A glutamate on one of the target's helices lay at the centre of the modelled binding site, where it was hydrogen-bonded to serine and tyrosine side chains of the antibody. Around it were nonpolar residues and a rim of charged ones. The target was a putative transcriptional regulator from Actinomycetes, and the binder was an antibody Fv made up of VH and VL domains. All structures were predicted, and the effects on binding were computed from those models rather than measured.

Target sequence: MLIGELATRTGVSARLLRYYESQGLLRVRRDINGYRVYDEDAVTRVRQIKALLGAGLSTEQIRVVLPCASGENPRLDLCPELRELLEGQLRAVDDRIEQLRRNRLALEGLAGEVRV

Starting Fv sequence: VH: QVQLVQSGAEVKKPGASVKVSCKASGYTFTWSSIHWVRQAPGQGLEWMGRIFLLIDKTKYAPRLQDRVTMTRDTSTSTVYMELSSLRSEDTAVYYCARSGIDDNNSYNFFDYWGQGTTVTVSS VL: DVVMTQSPLSLPVTLGQPASISCKSSQSLDSEYNNYSLNWFQQRPGQSPRRLIYKISNRDSGVPDRFSGSGSGTDFTLKISRVEAEDVGVYYCMQLRQEPWTFGQGTRLEIK

This is the structural model for those sequences.
């Protein structure tokens, strides 16, 4: 399939698909006219890349763990490296939630102080 | 051709520390983990821990976590395993082994092993 | 920890005869999210371990087809259809369900 069909089937823009290629995440062949040609496996790989980016992984991290991914969301094979990266992102999100919680408490204190 | 080459044999006294190196070649170093596995004389294999080289993240076997440290040097593609407070029961051959993606873009566990490093702890 | 139990621990075999090694896990190795399950390794005398079989039944490159792996759940088997002299060594199963990664005790294969 050409890049336009892949973009339609995955919901990922052609510009972003070219970016995935430049990052070594998406293998592509060229036809006789120089157009990018993708196989059916590309749909699954693009969906996996999109899911991992949405989880907060960098393109370098995804390149290393993408072979561990199988199936589509929500199912991924969890090699130890992929699990470690996802757990790291969970810790980062939890830390951010706690920071926001502390900020909220500080604002509540200031607002209460003004009323008193 | 993937290779893991380890440092030479060591003789240590109880209470000392040992640092064994494992130099990797033939693949992209940070796209793998290096595991350490030891084998006491006439005994089976014991997993000690691993280092995920992309993010410099370690995980150790619970029985060893207070005595083992694994580090990397990306400039020399080398992993180090340090075991402290040595006891006679730490006498073993220490192997490094890799996990990661291969030339076929498939994930592998322990597909390549180092030659082993004999560590002898004797008083 | 997942405990891996091999039997027999010592396996004398006549050249050309079949050999079978059992490996049992203390927990099921089945998982929706982890398909790595169990590997088999061979350690020839004086050598490092070498992977023979990955994901229960897949032979590594260069492994003779007389080696086969099978099993599921908690019960796994390595078979050698016709033992040859170069097959002498110790065979280990290894579970890949959860850390810490654990090995069976090893099965020493010898020629009678």
């Amino acid at each position: 399939m050409l890049i336009g069909e892949l973009a339609t089937r995955t919901g990922v823009s052609a510009r972003l698909l070219r970016y995935y290629e430049s990052q070594g995440l998406l293998r592509v062949r060229r036809d006789i006219n120089g157009y990018r040609v993708y196989d059916e496996d590309a749909v699954t790989r693009v969906r996996q890349i999109k899911a991992l980016l949405g989880a907060g992984l960098s393109t370098e991290q995804i390149r290393v763990v993408l072979p561990c991914a199988s199936g589509e969301n929500p199912r991924l094979d969890l090699c130890p490296e992929l699990r470690e990266l996802l757990e790291g992102q969970l810790r980062a999100v939890d830390d951010r939630i706690e920071q926001l919680r502390r900020n909220r408490l500080a604002l509540e204190g200031l607002a209460g102080e003004v009323r008193v | 051709q993937v290779q893991l080459v380890q440092s030479g044999a060591e003789v240590k006294k109880p209470g000392a520390s040992v640092k064994v190196s494992c130099k990797a070649s033939g693949y992209t170093f940070t796209w793998s983990s290096i595991h350490w596995v030891r084998q006491a004389p006439g005994q089976g294999l014991e997993w000690m821990g691993r280092i995920f080289l992309l993010i410099d993240k370690t995980k150790y076997a619970p029985r060893l976590q207070d005595r083992v440290t694994m580090t990397r040097d990306t400039s020399t593609s080398t992993v180090y395993m340090e075991l402290s407070s040595l006891r006679s029961e730490d006498t073993a051959v220490y192997y490094c082994a890799r996990s990661g993606i291969d030339d076929n873009n498939s994930y592998n566990f322990f597909d390549y092993w180092g030659q082993g490093t004999t560590v002898t702890v004797s008083s | 920890d997942v405990v891996m139990t091999q039997s027999p621990l010592s396996l004398p075999v006549t050249l050309g005869q079949p050999a079978s090694i059992s490996c049992k896990s203390s927990q099921s190795l089945d998982s929706e999210y982890n398909n790595y399950s169990l590997n088999w390794f061979q350690q020839r005398p004086g050598q490092s371990p070498r992977r023979l079989i990955y994901k229960i039944s897949n032979r590594d490159s260069g492994v003779p087809d007389r080696f086969s792996g099978s099993g599921s759940g908690t019960d796994f088997t390595l078979k050698i259809s016709r033992v040859e002299a170069e097959d002498v060594g110790v065979y280990y199963c290894m579970q890949l369900r959860q850390e810490p990664w654990t090995f069976g005790q090893g099965t020493r294969l010898e020629i009678k």

Residues are numbered sequentially along each chain, not by an antibody convention. In the starting model, the VH loops met the helical surface bearing target Arg63, Val64, Glu84, Leu85 and the central Glu81, while CDR-L1 of VL followed the target loop from Arg75 to Cys79. Each round compared one substitution with the parent sequence, meaning the best design up to that point.

## Round 1: VH F52Y

With VH F52Y, the binder was predicted to hold the target far less firmly. In the parent sequence, this CDR-H2 phenylalanine rested among target Val64, Glu81, Glu84 and Leu85, whereas the variant could not be placed reliably. Tyrosine adds only a hydroxyl, so the pocket may have lacked either room or a hydrogen-bond partner for it. Phenylalanine was retained.

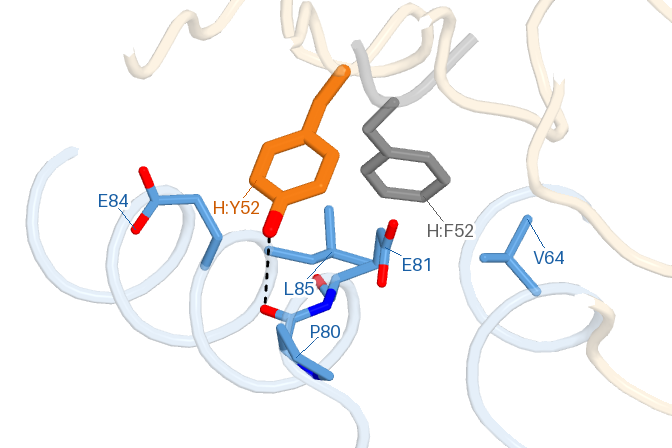
VH F52Y is shown with the old side chain in gray, the new one in orange, and target Val64, Pro80, Glu81, Glu84 and Leu85 in blue. The close-ups each come from a single predicted structure, whose polar contacts are dashed; only those that persist from model to model count as bonds in the text.

## Round 2: VH W31D

VH W31D was a probable improvement in modelled binding. The CDR-H1 tryptophan had lain against target Arg63 and Val64, and the aspartate instead formed a salt bridge with Arg63. In this background, pairing the charges apparently outweighed both the lost ring contact and the loss of a hydrogen bond between VH Ser99 and target Glu81. The variant became the parent sequence.

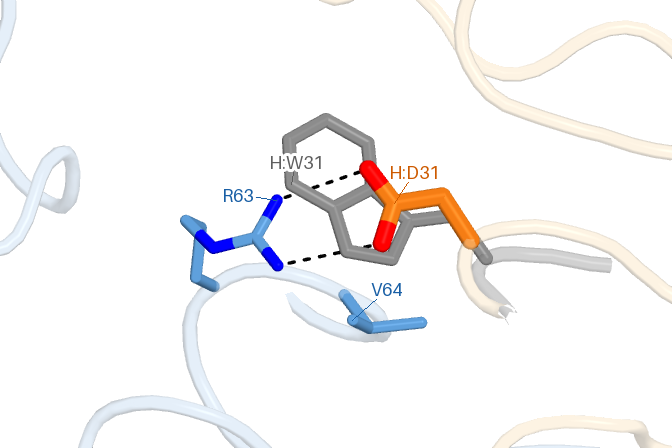
VH W31D is shown beside target Arg63 and Val64.

## Round 3: VH Y107K

The VH Y107K mutant was expected to bind much less avidly than the parent sequence. The CDR-H3 tyrosine had covered target Pro67 and Cys68 while hydrogen-bonding to Glu81, and no dependable complex emerged with lysine. Although lysine can pair with a glutamate, its flexible chain probably could not replace a ring that supplied both a flat surface and a well-positioned hydroxyl. The substitution was discarded.

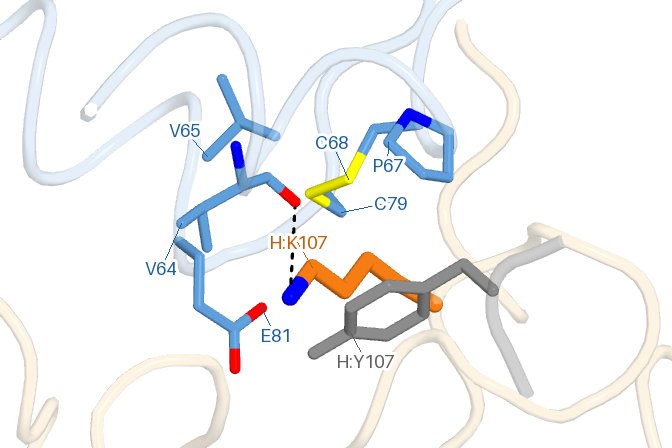
VH Y107K is shown with target Val64, Val65, Pro67, Cys68, Cys79 and Glu81.

## Round 4: VL E99W

With VL E99W, the binder was predicted to hold the target about as firmly as before. Glutamate and tryptophan at this CDR-L3 position both leaned on target Pro80, and in the variant VH Asp31 also reached target Val64. The similar result from such different side chains suggested that this contact depended little on charge or size. The parent sequence kept its glutamate.

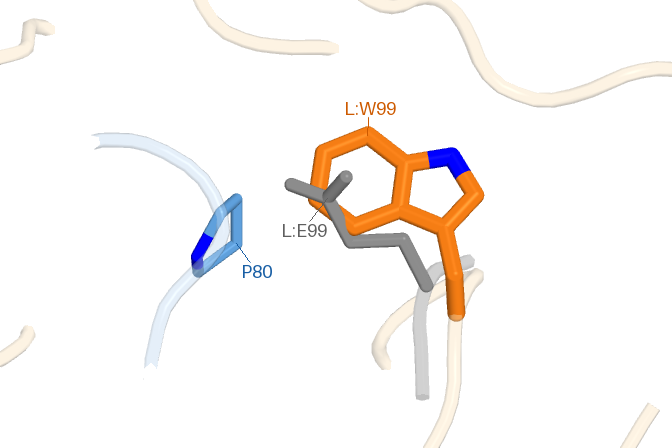
VL E99W is shown next to target Pro80.

## Round 5: VH L54N

VH L54N was a probable impairment of modelled binding, and a large one. The CDR-H2 leucine had fitted against target Glu60, Gln61 and Val64, but the position of the asparagine variant on the target was uncertain. The two side chains are similar in size, which pointed to polarity as the cause: an amide is costly to remove from water and gains little from a neighbouring valine. Leucine stayed.

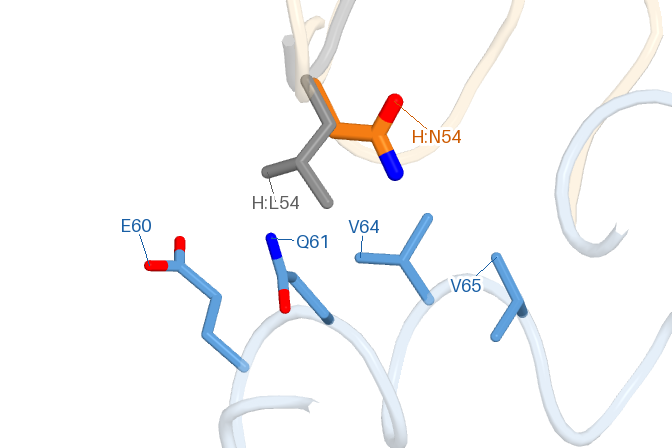
The VH L54N variant is laid onto the pose of the parent sequence, near target Glu60, Gln61, Val64 and Val65.

## Round 6: VL Y36R

The VL Y36R mutant was expected to bind more avidly than the parent sequence. The CDR-L1 tyrosine had touched target Cys68 and hydrogen-bonded to its backbone. Arginine instead made a salt bridge with target Asp77 and lay against Cys79. Its long chain and positive tip plausibly suited a loop that presents an acid close to a nonpolar surface. The substitution was carried forward with VH W31D.

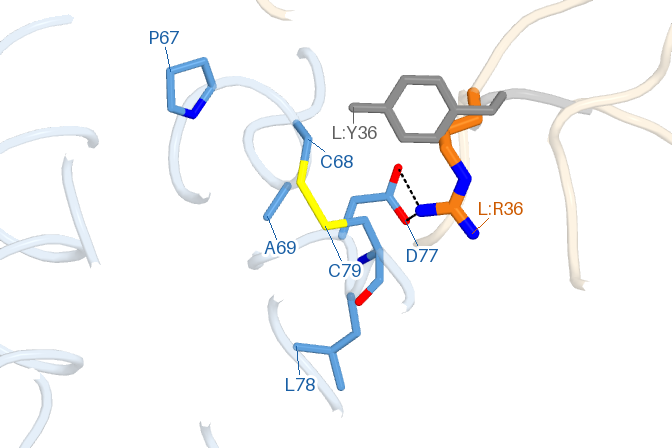
VL Y36R is shown among target Pro67, Cys68, Ala69, Asp77, Leu78 and Cys79.

## Round 7: VH D31Y

With VH D31Y, the binder was predicted to hold the target less firmly. The salt bridge to target Arg63 gave way to a hydrogen bond, and the tyrosine also contacted target Val64. Elsewhere, VL Arg36 gained a hydrogen bond to the backbone of target Leu78. These additions seemingly did not repay the loss of the charge pair, and aspartate was retained.

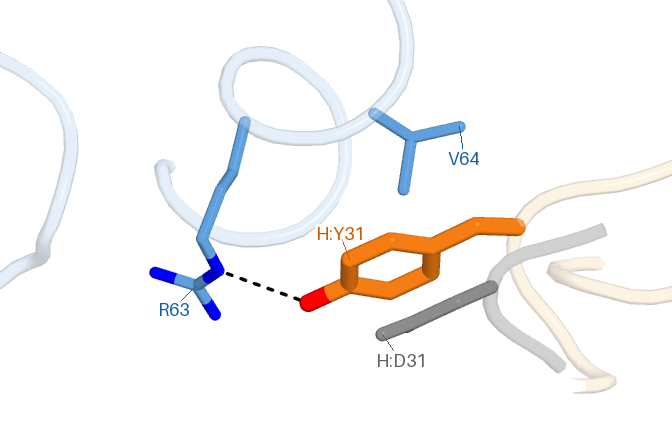
VH D31Y is shown with target Arg63 and Val64.

## Round 8: VH S33R

For VH S33R, the models indicated a probable severe impairment of binding. The small CDR-H1 serine had hydrogen-bonded to target Glu81, and the arginine variant yielded no trustworthy arrangement of the complex. Its charge complemented the glutamate, but so long a side chain probably could not fit where serine already spanned the gap. The parent sequence was unchanged.

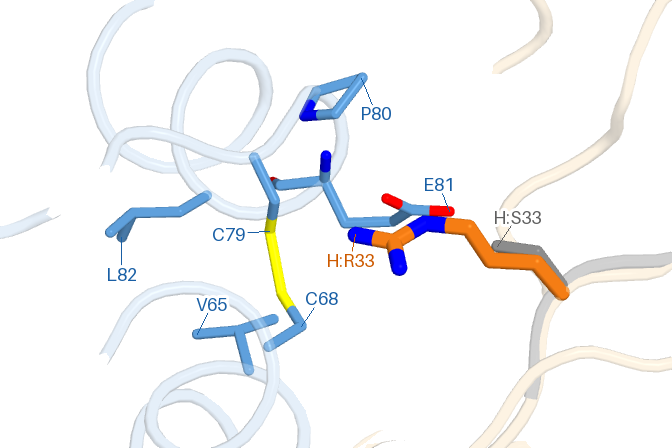
The VH S33R variant is superimposed on the pose of the parent sequence, with target Val65, Cys68, Cys79, Pro80, Glu81 and Leu82.

## Round 9: VH I55R

The VH I55R mutant was expected to bind far less avidly than the parent sequence. The CDR-H2 isoleucine had made a hydrophobic contact with target Leu85, whereas the variant had no well-defined binding mode. Placing a charged group against that leucine likely cost more than nearby target Glu84 could offer in return. Isoleucine was kept.

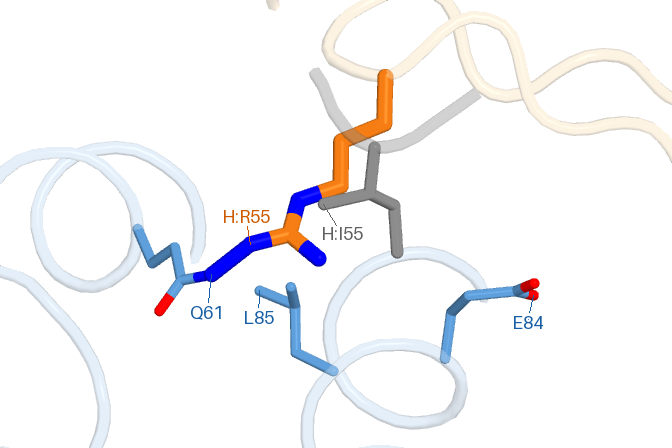
VH I55R is shown near target Gln61, Glu84 and Leu85.

## Round 10: VH D31Q

With VH D31Q, the binder was predicted to hold the target much less firmly. Glutamine is longer than aspartate and uncharged, so it could not preserve the salt bridge to target Arg63, and the complex was not modelled with confidence. The contacts did not explain why it fared so much worse than tyrosine, which is also neutral. It was not carried forward.

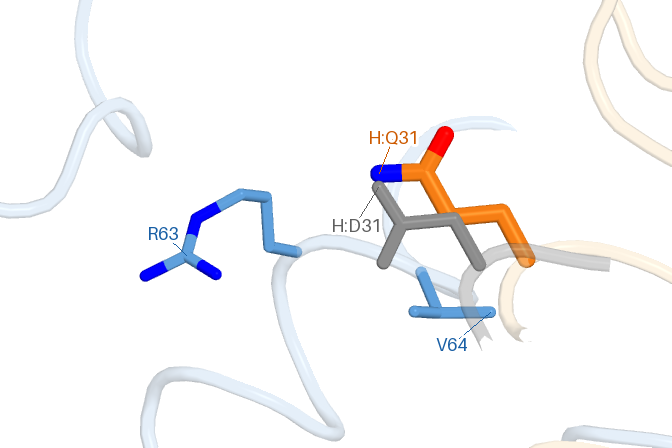
VH D31Q is shown alongside target Arg63 and Val64.

## Round 11: VH D31A

VH D31A was a probable impairment of modelled binding. Alanine touched target Val64 but gave up the salt bridge to Arg63. Elsewhere, VH Ser99 regained its hydrogen bond to target Glu81, and VH Tyr107 settled against target Cys79 and Glu81. However, VH Phe52 and Ile101 lost contact with target Val65 and Val64, respectively, and the backbone hydrogen bond from VH Asn104 to target Arg27 disappeared. A methyl group presumably offered too little in place of the charge pair, and aspartate remained.

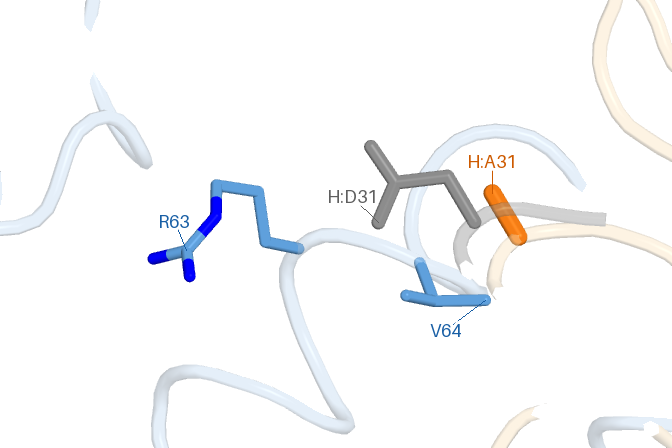
VH D31A is shown next to target Arg63 and Val64.

## Round 12: VH F109Y

The VH F109Y mutant was expected to bind more avidly than the parent sequence. The CDR-H3 phenylalanine had only grazed target Cys68. Tyrosine brushed target Cys79, Pro80 and Glu81 as well, and VH Phe52 gained contact with target Val64. The hydroxyl may have subtly improved the fit, although such light contacts did not fully account for the gain. This variant became the parent sequence.

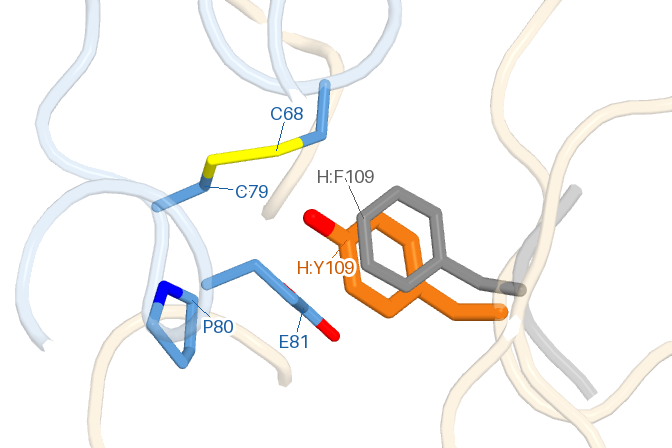
VH F109Y is shown with target Cys68, Cys79, Pro80 and Glu81.

## Round 13: VH D31W

With VH D31W, which restored the starting residue, the binder was predicted to hold the target about as firmly as the parent sequence did. In place of the salt bridge, tryptophan spread across target Glu60, Arg63 and Val64 and hydrogen-bonded to Glu60. VH Asn105 also gained a hydrogen bond to target Arg63, and VH Tyr107 moved against target Glu81.

This broader set of contacts may have offset the lost charge pair. Aspartate had outranked tryptophan in round 2, before VL Y36R and VH F109Y were present, so its advantage appeared to depend on the surrounding sequence. With no clear gain from reverting, aspartate was kept.

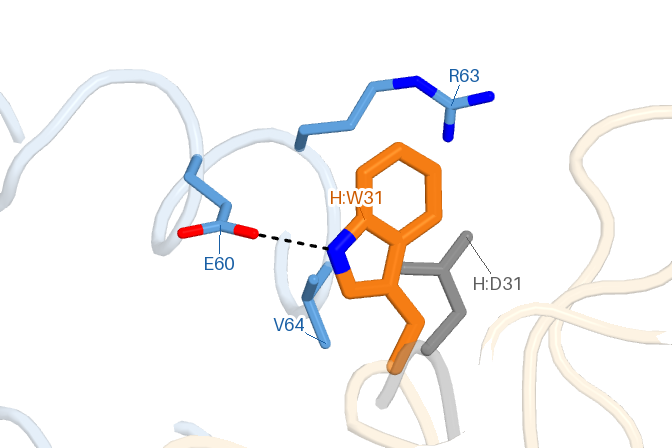
VH D31W is shown beside target Glu60, Arg63 and Val64.

## Round 14: VL E32N

VL E32N was probably neutral for modelled binding. The CDR-L1 glutamate had scarcely reached target Asn73, whereas asparagine rested against it. A closer contact between polar side chains at the edge of the site seemed to add little, perhaps because water serves them about as well. The substitution was not adopted.

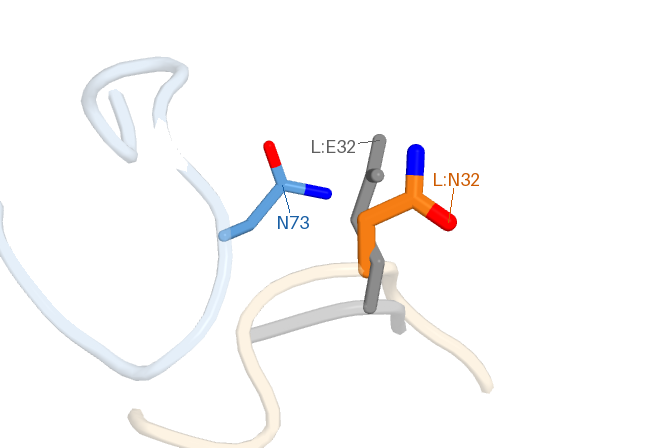
VL E32N is shown with target Asn73.

## The final design and the preferences of the site

The best design was that of round 12, which combined VH W31D, VL Y36R and VH F109Y. Its predicted binding was far better than that of the starting Fv, and its interface was modelled with confidence.

Final Fv sequence: VH: QVQLVQSGAEVKKPGASVKVSCKASGYTFTDSSIHWVRQAPGQGLEWMGRIFLLIDKTKYAPRLQDRVTMTRDTSTSTVYMELSSLRSEDTAVYYCARSGIDDNNSYNYFDYWGQGTTVTVSS VL: DVVMTQSPLSLPVTLGQPASISCKSSQSLDSEYNNRSLNWFQQRPGQSPRRLIYKISNRDSGVPDRFSGSGSGTDFTLKISRVEAEDVGVYYCMQLRQEPWTFGQGTRLEIK

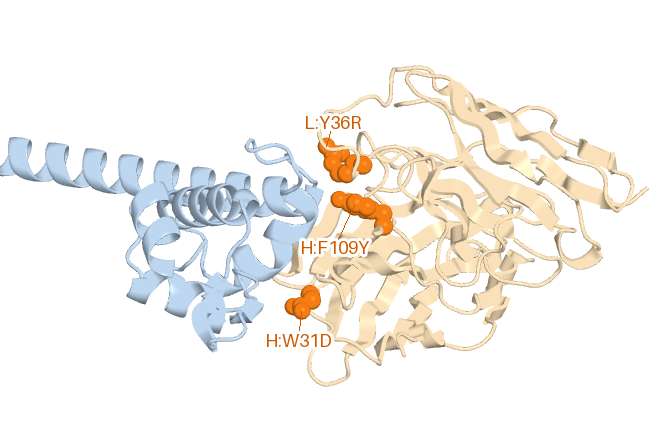
The whole final complex is shown with the target in pale blue, the binder in pale orange, and the side chains that differ from the start as orange spheres.

The predictions favored a hydrophobic CDR-H2, with VH Phe52, Leu54 and Ile55 covering the target surface around Val64 and Leu85. At target Glu81 they favored neutral hydrogen-bond donors: a small serine at VH 33, and a tyrosine at VH 107 whose ring also covered target Pro67 and Cys68. Close by, tyrosine was preferred to phenylalanine at VH 109.

Charge pairing was favored around this core, with arginine at VL 36 facing target Asp77 and aspartate at VH 31 facing target Arg63. Tryptophan was a comparable choice at VH 31 in the final background, while tyrosine, alanine and especially glutamine fell short where tested. VL 32 and VL 99 each tolerated the one replacement tried. The salt bridge from VH Arg50 to target Glu84 and the contact of VL Trp101 with target Pro80 were present in both the starting and final models, but their importance was not tested.

Above all, the predictions argued against adding polarity to the hydrophobic CDR-H2 positions, even a single hydroxyl, and against placing long, positively charged side chains at VH 33, 55 or 107 merely because a target glutamate lay nearby.